# Mutating a minibinder against a Meloidogyne enterolobii NR LBD protein

The target was an NR LBD domain-containing protein from the root-knot nematode Meloidogyne enterolobii, and the starting design was a three-helix minibinder of 78 residues. All structures and binding changes here were computed by a prediction model, not measured.

Target sequence: MPAYGFKKNTLFLNDDKMIKWIEFTFTKSVAHFNRASLTKVEFALLIAIILSKSDAKDLTPEGKELLLNESIKYTKILLRYSQQRLGLIEGAQRLDECFRLINRSIEMNIL

Starting design: MEEELSEEEIEIFKSIARFFLRLLGTRKKKISLGVFFFAIFFLAFFRRAMGGSDDEEAEELVEEIKRRFREVIEREKR

The predicted pose of the binder on its target:
């Protein structure tokens, strides 16, 4: 993975090139997200949920409680959003699909 | 050809930005590469989603995230 070695000073000097590089890398790295046809809101919520499930050994007790509360919060928002968009049953099925994507991303250590 | 976000959707993005900033504040050691790349993805996505908005809080959140990452990068150089 061509991680942080790609010229760190690019992040300081040119936001537009950083954004284009991120879009290219994002498209290649998360093809399974693309197959799910995620909306912008779904994608943002999935990232937040994935981050809230990050197991970090250096978290304070306050940080661990924050992660749990945020995970619950964004999961509820995602369910409500999906049910408003697709209806009660299909929205619940969409939430299950999103969680399968989350679990797959965690297993792949994308974070 | 950006789709406009509703006010409710903008509030969701702002909530996630605030969460990310607090997450950075609760870590006592350097940020993993995974967190670093997802924060950059979120920042780029958030800026595009806010493209026609004049929301001052959203702009402040973007700038604060950028500042935190610049501080992390400067610390890693040493």
């Amino acid at each position: 993975m061509p991680a942080y070695g790609f010229k760190k000073n690019t992040l300081f000097l040119n936001d537009d090139k950083m954004i284009k590089w991120i879009e290219f890398t994002f498209t290649k790295s998360v093809a399974h997200f693309n197959r799910a046809s995620l909306t912008k809101v779904e994608f943002a919520l999935l990232i937040a949920i994935i981050l809230s499930k990050s197991d970090a050994k250096d978290l304070t007790p306050e940080g661990k409680e924050l992660l749990l509360n945020e995970s619950i919060k964004y999961t509820k928002i995602l369910l409500r959003y999906s049910q408003q968009r697709l209806g009660l049953i299909e929205g619940a099925q969409r939430l299950d699909e999103c969680f399968r994507l989350i679990n797959r991303s965690i297993e792949m250590n994308i974070l | 050809m950006e789709e406009e976000l509703s006010e409710e959707e903008i509030e969701i993005f702002k909530s996630i930005a605030r969460f990310f900033l607090r997450l950075l504040g609760t870590r006592k050691k350097k940020i993993s590469l995974g967190v670093f790349f997802f924060a950059i993805f979120f920042l780029a996505f958030f800026r595009r989603a806010m493209g026609g908005s004049d929301d001052e809080e959203a702009e402040e959140l973007v700038e604060e995230i950028k500042r935190r990452f610049r501080e992390v990068i400067e610390r890693e150089k040493r």

Binder helix 1 laid I12, F13, I16 and F19 along a largely nonpolar patch including target A44, L45, A48, L67 and Y74, while binder S15 hydrogen-bonded to target K73 and Y74. Helix 2 set F37, I40 and F41 against the target stretch around W21, I22 and T25. Helix 3 reached target K8 and F12. Each mutant was built on and compared with the incumbent, the best design so far.

## 1. F19K/L23T/S32M

After F19K/L23T/S32M, the binder was predicted to hold the target far more loosely than the starting design did. No reliable pose emerged. Binder F19 had nestled among target A48, S52, L66, L67, E70 and Y74, whereas L23 and S32 had only grazed the target. A charge in that mostly nonpolar site was plausibly costly, though F19K was not tested alone.

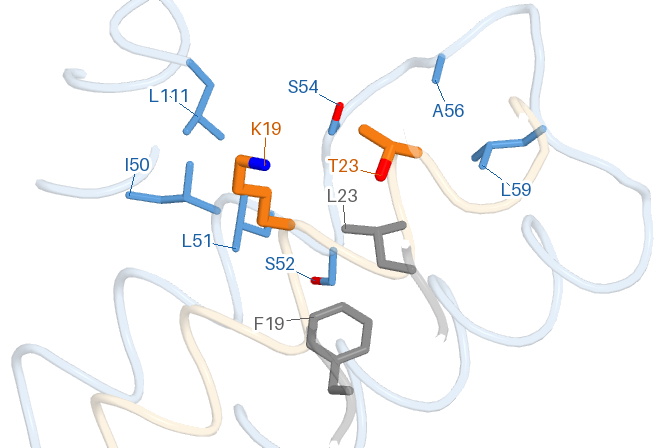
F19K and L23T overlaid on the earlier pose near target L51, S52 and L59, with old side chains gray, new ones orange and target residues blue. Dashes in these pictures mark polar contacts in a single prediction; the description keeps to bonds found in a majority of the models.

## 2. F37H/R48K/E76A

F37H/R48K/E76A left the binder neither tighter nor looser than the incumbent in the prediction. Binder F37 had touched target A3, F6 and W21; histidine kept W21 and added T25, suggesting that this site accepted a more polar ring. The other mutations removed only faint contacts.

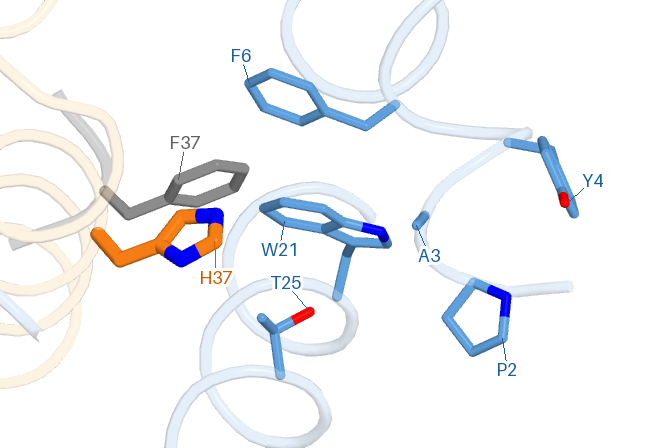
F37H beside target A3, F6, W21 and T25.

## 3. K29G/F38L/F41I

Swapped into the incumbent, K29G/F38L/F41I did not appreciably alter predicted binding. Glycine gave up the contact with target D58. In a shifted pose, binder L38 met target I47, I50 and L51, binder I41 met target F26, F43 and I47, and binder F42 joined in. Repacking may have compensated for the missing rings.

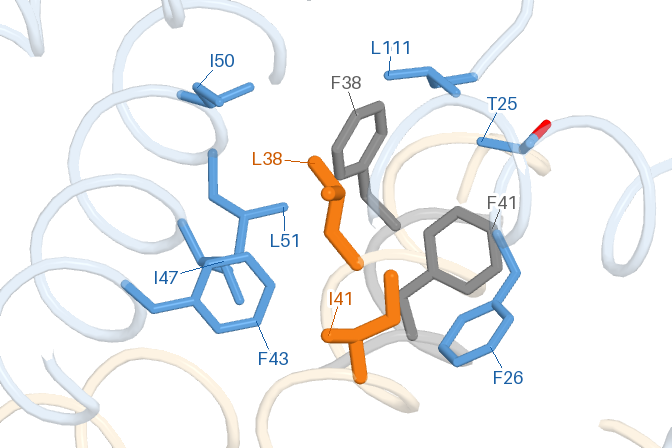
F41I and F38L among target F26, F43, I47, I50 and L51.

## 4. L23N/L43Y/R70F

After L23N/L43Y/R70F, the modelled grip was far looser than the incumbent's, and the binder could not be placed with confidence. Binder R70 had rested on target F12, while binder L23 had brushed a leucine cluster and L43 had skimmed target M18. Asparagine might suit that cluster poorly, but such light contacts did not explain so large a loss.

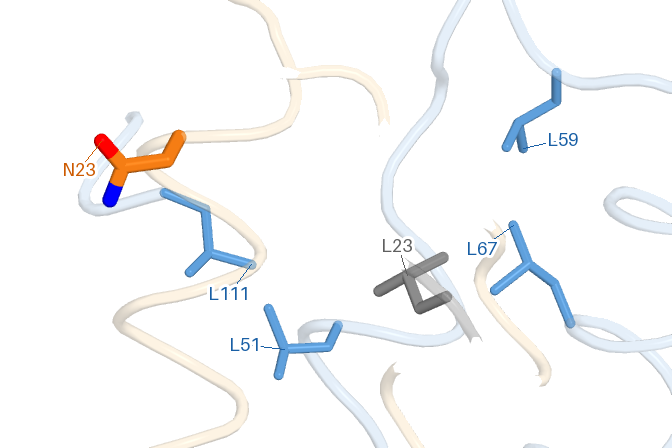
L23N overlaid on the earlier pose near target L51, L59 and L67.

## 5. L5M/A44K

L5M/A44K was predicted to make the binder neither tighter nor looser than the incumbent. Binder position 44 exchanged nonpolar contact with target I19 and I22 for a salt bridge to target E23, and binder M5 just reached target V41. Exposed salt bridges often yield little, because both charges must shed water to pair.

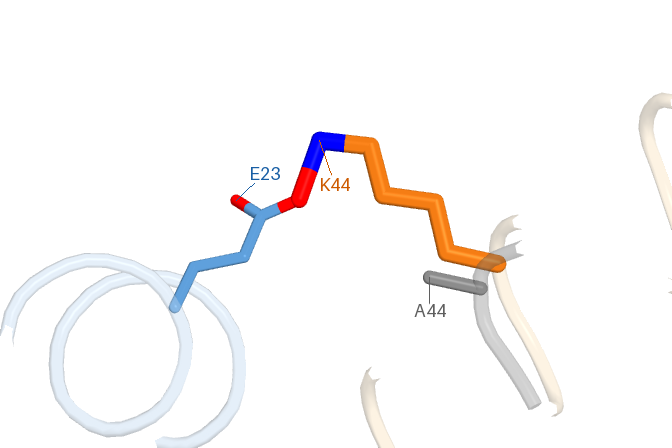
A44K and target E23, with the old binder overlaid on the new pose.

## 6. E3A/I40E/I73F

Introduced into the incumbent, E3A/I40E/I73F left computed binding about the same. The pose moved, and binder position 40 left target M18 and I22 to hydrogen-bond with the backbone of target L11, perhaps offsetting the lost packing. Binder F73 lay against target F12 and M18, while position 3 stayed marginal.

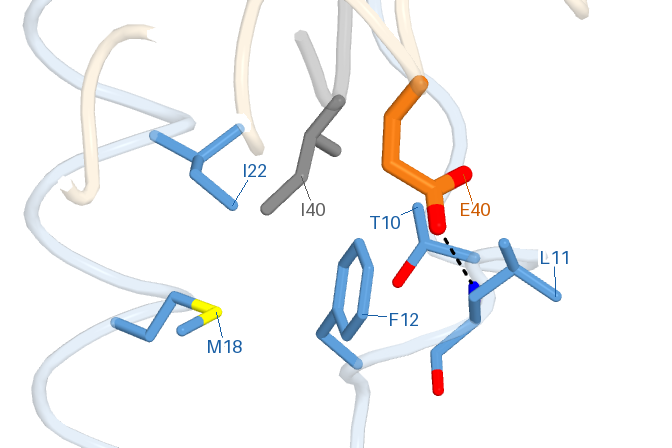
I40E among target T10, L11, F12, M18 and I22.

## 7. E2R/L33F

After E2R/L33F, the binder was expected to hold on about as tightly as the incumbent, still the starting design. Reversing the charge at binder position 2 broke its salt bridge to target K40, and position 33 lost target Y4. Neither contact appeared essential, although a new one between binder F69 and target F12 may have compensated.

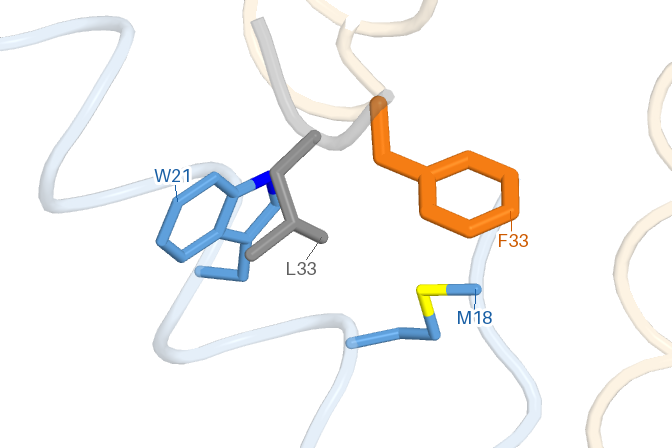
L33F near target M18 and W21, with the old binder overlaid on the new pose.

## 8. F20I/G34N/F37S

F20I/G34N/F37S made a far tighter binder than the incumbent in the prediction, and all three mutations were carried forward. Binder I20 kept the contact with target L51. Binder N34 settled against target N109, where glycine had only brushed L111. Binder S37 gave up the ring's contacts with target A3, F6 and W21 and hydrogen-bonded to target T25.

Binder F38 and F41 also gained target N109 and V30, respectively. A smaller residue at 37 may have let helix 2 seat more closely, but no mutation was isolated.

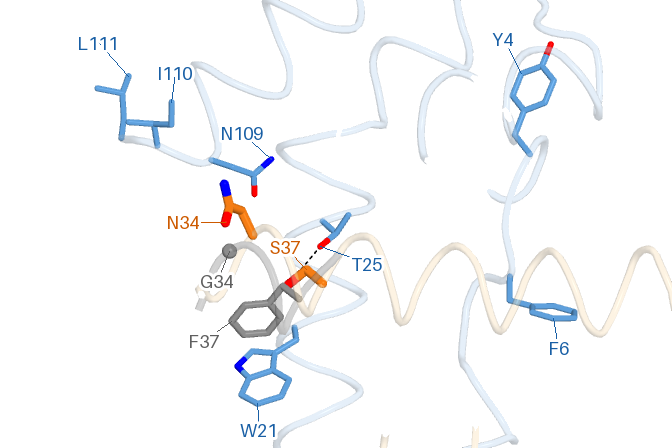
F37S and G34N with target F6, W21, T25 and N109.

## 9. F19Q/L43V/F45Y

Swapped into the new incumbent, F19Q/L43V/F45Y severely impaired predicted binding and left no trustworthy pose. Binder F19 had filled the site around target A48, L67 and Y74, binder L43 had touched target F12, and binder F45 had met target K40, F43 and A44. As in mutant 1, a polar replacement for F19 was a likely contributor, though the accompanying mutations could also have mattered.

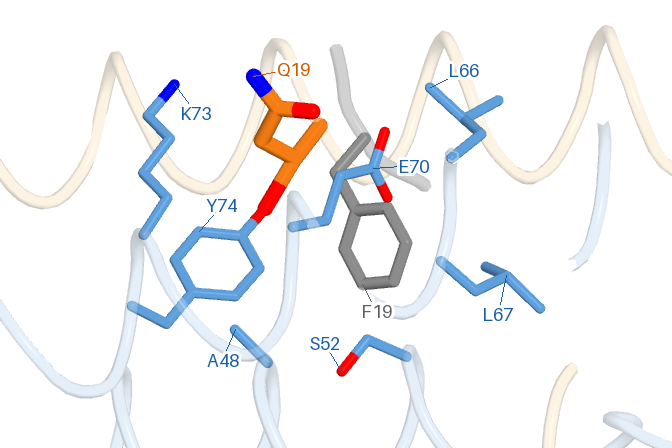
F19Q among target A48, S52, L66, L67, E70 and Y74.

## 10. F38S/F41L/R48K

After F38S/F41L/R48K, the modelled hold was about as tight as the incumbent's. Of binder F38's broad contacts, serine retained only target L51. Binder L41 met target I22, F43 and I47, and position 48 moved from target F6 to I19. New packing by binder V35 and F42 may explain why losing so much at 38 cost so little.

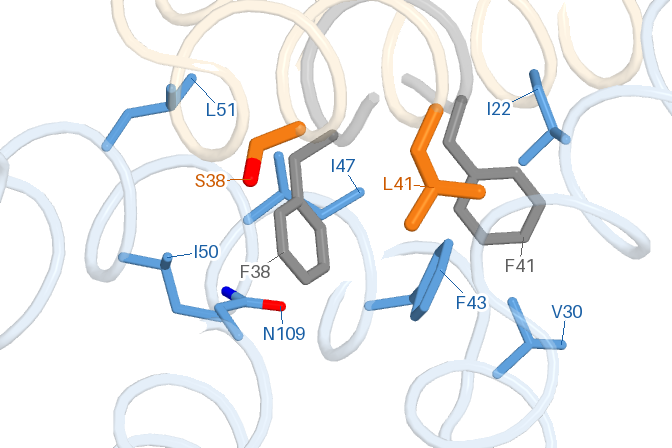
F41L and F38S near target I22, F43, I47 and L51.

## 11. F42G/L43M

F42G/L43M made the binder looser than the incumbent, according to the prediction. Binder position 42 touched the target only lightly before and after, while position 43 lost target F12. Binder F38 also traded target N109 for F33 and L111. Glycine may have destabilized helix 2, but its effect could not be separated from that of L43M.

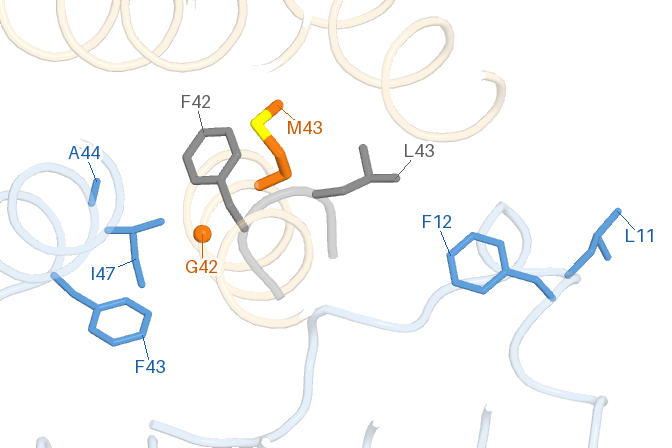
F42G and L43M near target F12, F43, A44 and I47.

## 12. T26I/R48E

Placed in the incumbent, T26I/R48E boosted predicted binding, and both mutations were kept. Binder T26 had scarcely reached target L59, whereas isoleucine lay against target L59, G63 and L66, a nonpolar patch that plausibly preferred hydrocarbon to a hydroxyl. Binder position 48 lost target F6 and found no lasting partner. The contacts pointed to T26I, though a longer-range benefit from the charge reversal remained possible.

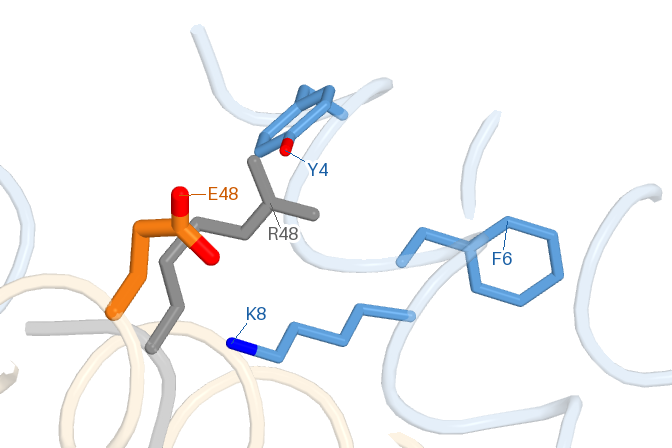
R48E near target Y4, F6 and K8.

## 13. S37Q/L43D

After S37Q/L43D, the binder was predicted to hold on far more loosely than the updated incumbent. Binder position 37 left target T25 for L111 as the pose shifted. Binder R27 lost its hydrogen bond to target S54, and binder F38 lost target S29 and V30. Glutamine may have been too long for serine's place. Alternatively, aspartate at 43, which only grazed target T10, may have disturbed the binder's own helix.

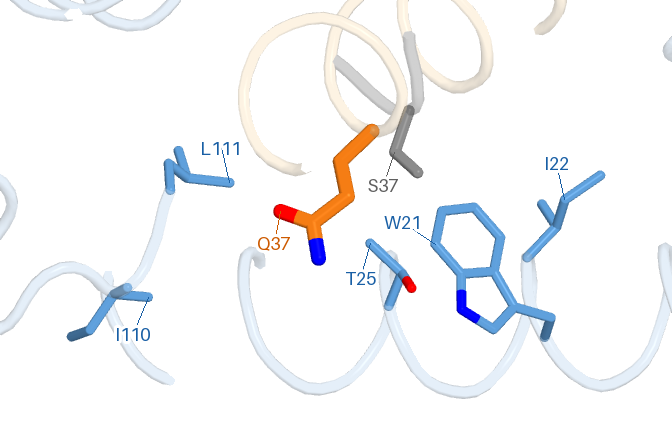
S37Q with target W21, I22, T25 and L111.

## 14. I40L/F41I/K66I

I40L/F41I/K66I gave a binder computed to be neither tighter nor looser than the incumbent. Binder L40 kept target I22, and binder I41 kept target T25 and F26 while exchanging I22 and V30 for F43. Binder I66 newly reached target F12. The nonpolar contacts seemed to be rearranged without net gain.

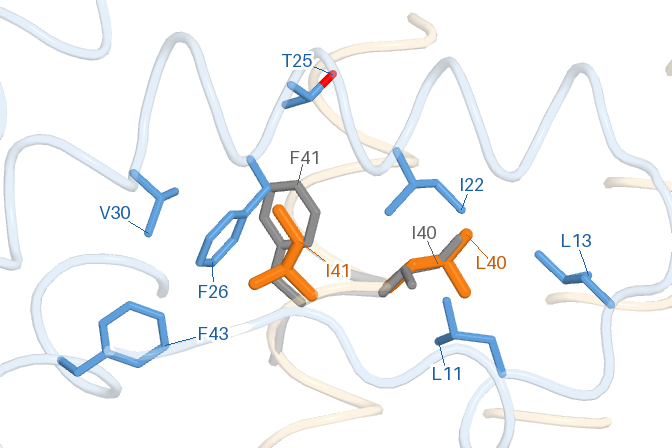
F41I and I40L among target I22, T25, F26, V30 and F43.

## 15. L33N/K66I

Swapped into the incumbent, L33N/K66I had little effect on predicted binding. Binder N33 leaned on target W21 as leucine had, suggesting that this contact did not require a hydrophobic side chain. Position 66 made no consistent contact as either residue.

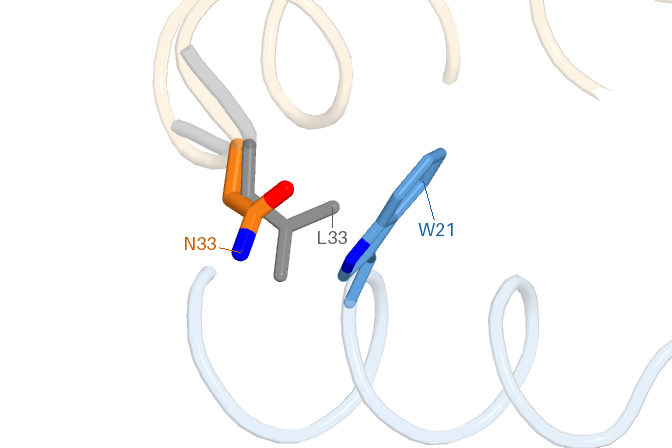
L33N beside target W21.

## 16. I26L/F38L/F45I

After I26L/F38L/F45I, the expected hold roughly matched the incumbent's. Binder L26 only skimmed the patch that isoleucine had covered, binder L38 retained just target I50 and L51, and binder I45 kept target K40 and F43. Fresh contacts from binder V35, F42 and I73 may have made up the difference.

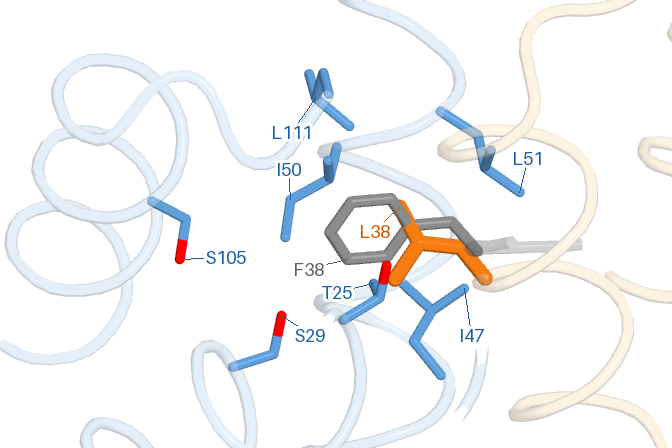
F38L near target S29, I47, I50, L51 and L111.

## 17. F36L/I40L/F42Y

F36L/I40L/F42Y was predicted to make a tighter binder than the incumbent, and all three mutations were adopted. Binder L40 added target L11 to I22, and binder Y42 added target I47 to A44, while position 36 stayed off the interface. Binder N34 gained a hydrogen bond to the backbone of target N109.

Broader packing may have helped. However, I40L and that hydrogen bond had both appeared in mutant 14 without benefit, so the gain may have depended on F42Y, F36L or the combination.

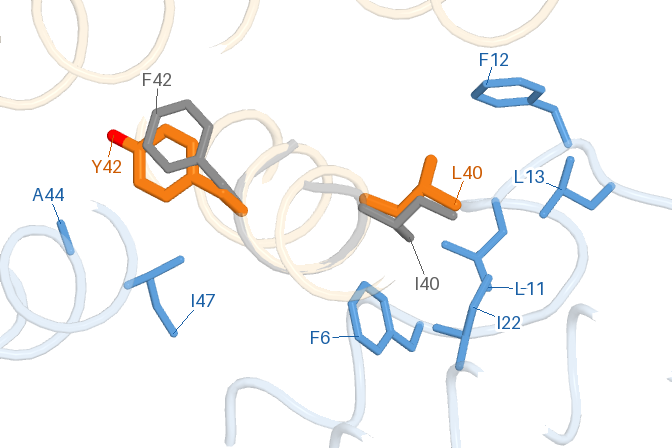
I40L and F42Y with target L11, I22, A44 and I47.

## 18. A39M/F45L/K66I

Added to that incumbent, A39M/F45L/K66I did not noticeably change modelled binding and was not kept. Binder M39 pressed on target L51, which alanine had only approached, but binder L45 lost target K40 and binder I26 lost target L66. Position 66 touched target F12 either way. The gains and losses may have cancelled.

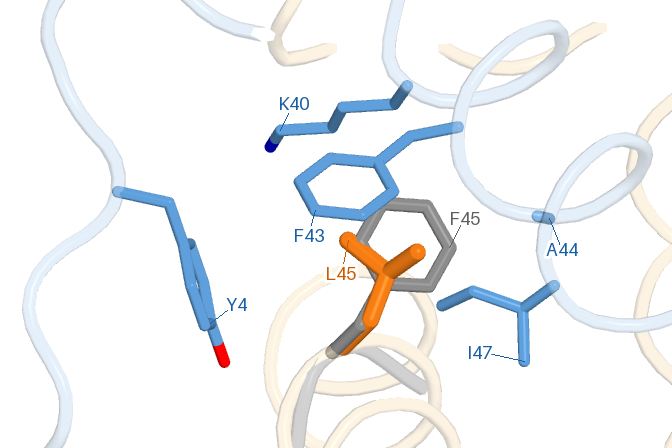
F45L near target K40, F43 and A44.

## The final design and what the target wants

The best design was mutant 17, carrying F20I/T26I/G34N/F36L/F37S/I40L/F42Y/R48E. It was predicted to bind far better than the start, with a confidently modelled interface.

Final design: MEEELSEEEIEIFKSIARFILRLLGIRKKKISLNVLSFALFYLAFFREAMGGSDDEEAEELVEEIKRRFREVIEREKR

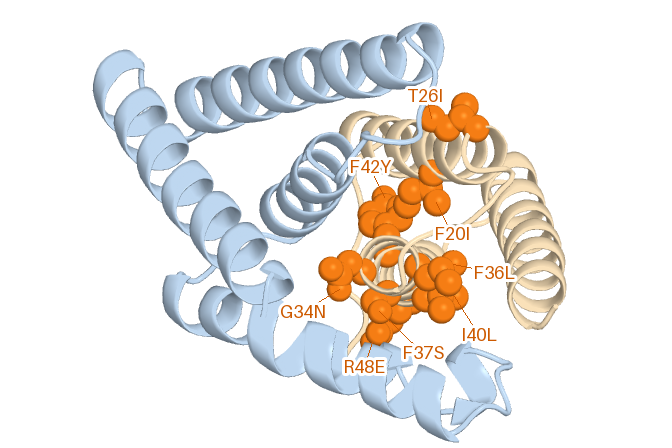
The final complex, with the target pale blue, the binder pale orange and side chains that differ from the start as orange spheres.

On binder helix 1, the predictions favored a hydrophobic face of I12, F13, I16, F19, I20 and L23, extended by I26 onto target L59 and L66. Polar contacts flanked it, from binder S15 to target K73 and Y74 and from binder R27 to target S54, D55 and D58. Positions 12, 13, 15, 16 and 27 were never varied, so their roles rested on contacts alone.

On helix 2, the favored combination put a small serine at 37 against target T25, asparagine at 34 against target N109, leucine at 40 against target L11 and I22, and tyrosine at 42 over target A44 and I47. Binder F38, F41 and F45 supplied much of the nonpolar contact, yet smaller aliphatic residues were tolerated there. Helix 3 mainly covered target F12.

The predictions argued against polar residues at binder 19 and 23, glutamine at 37, glycine at 42 and replacing L43, although each was tested only alongside other mutations. Every mutant that changed L43 fared worse despite its sparse target contacts, suggesting that a residue can matter by supporting the binder's own fold.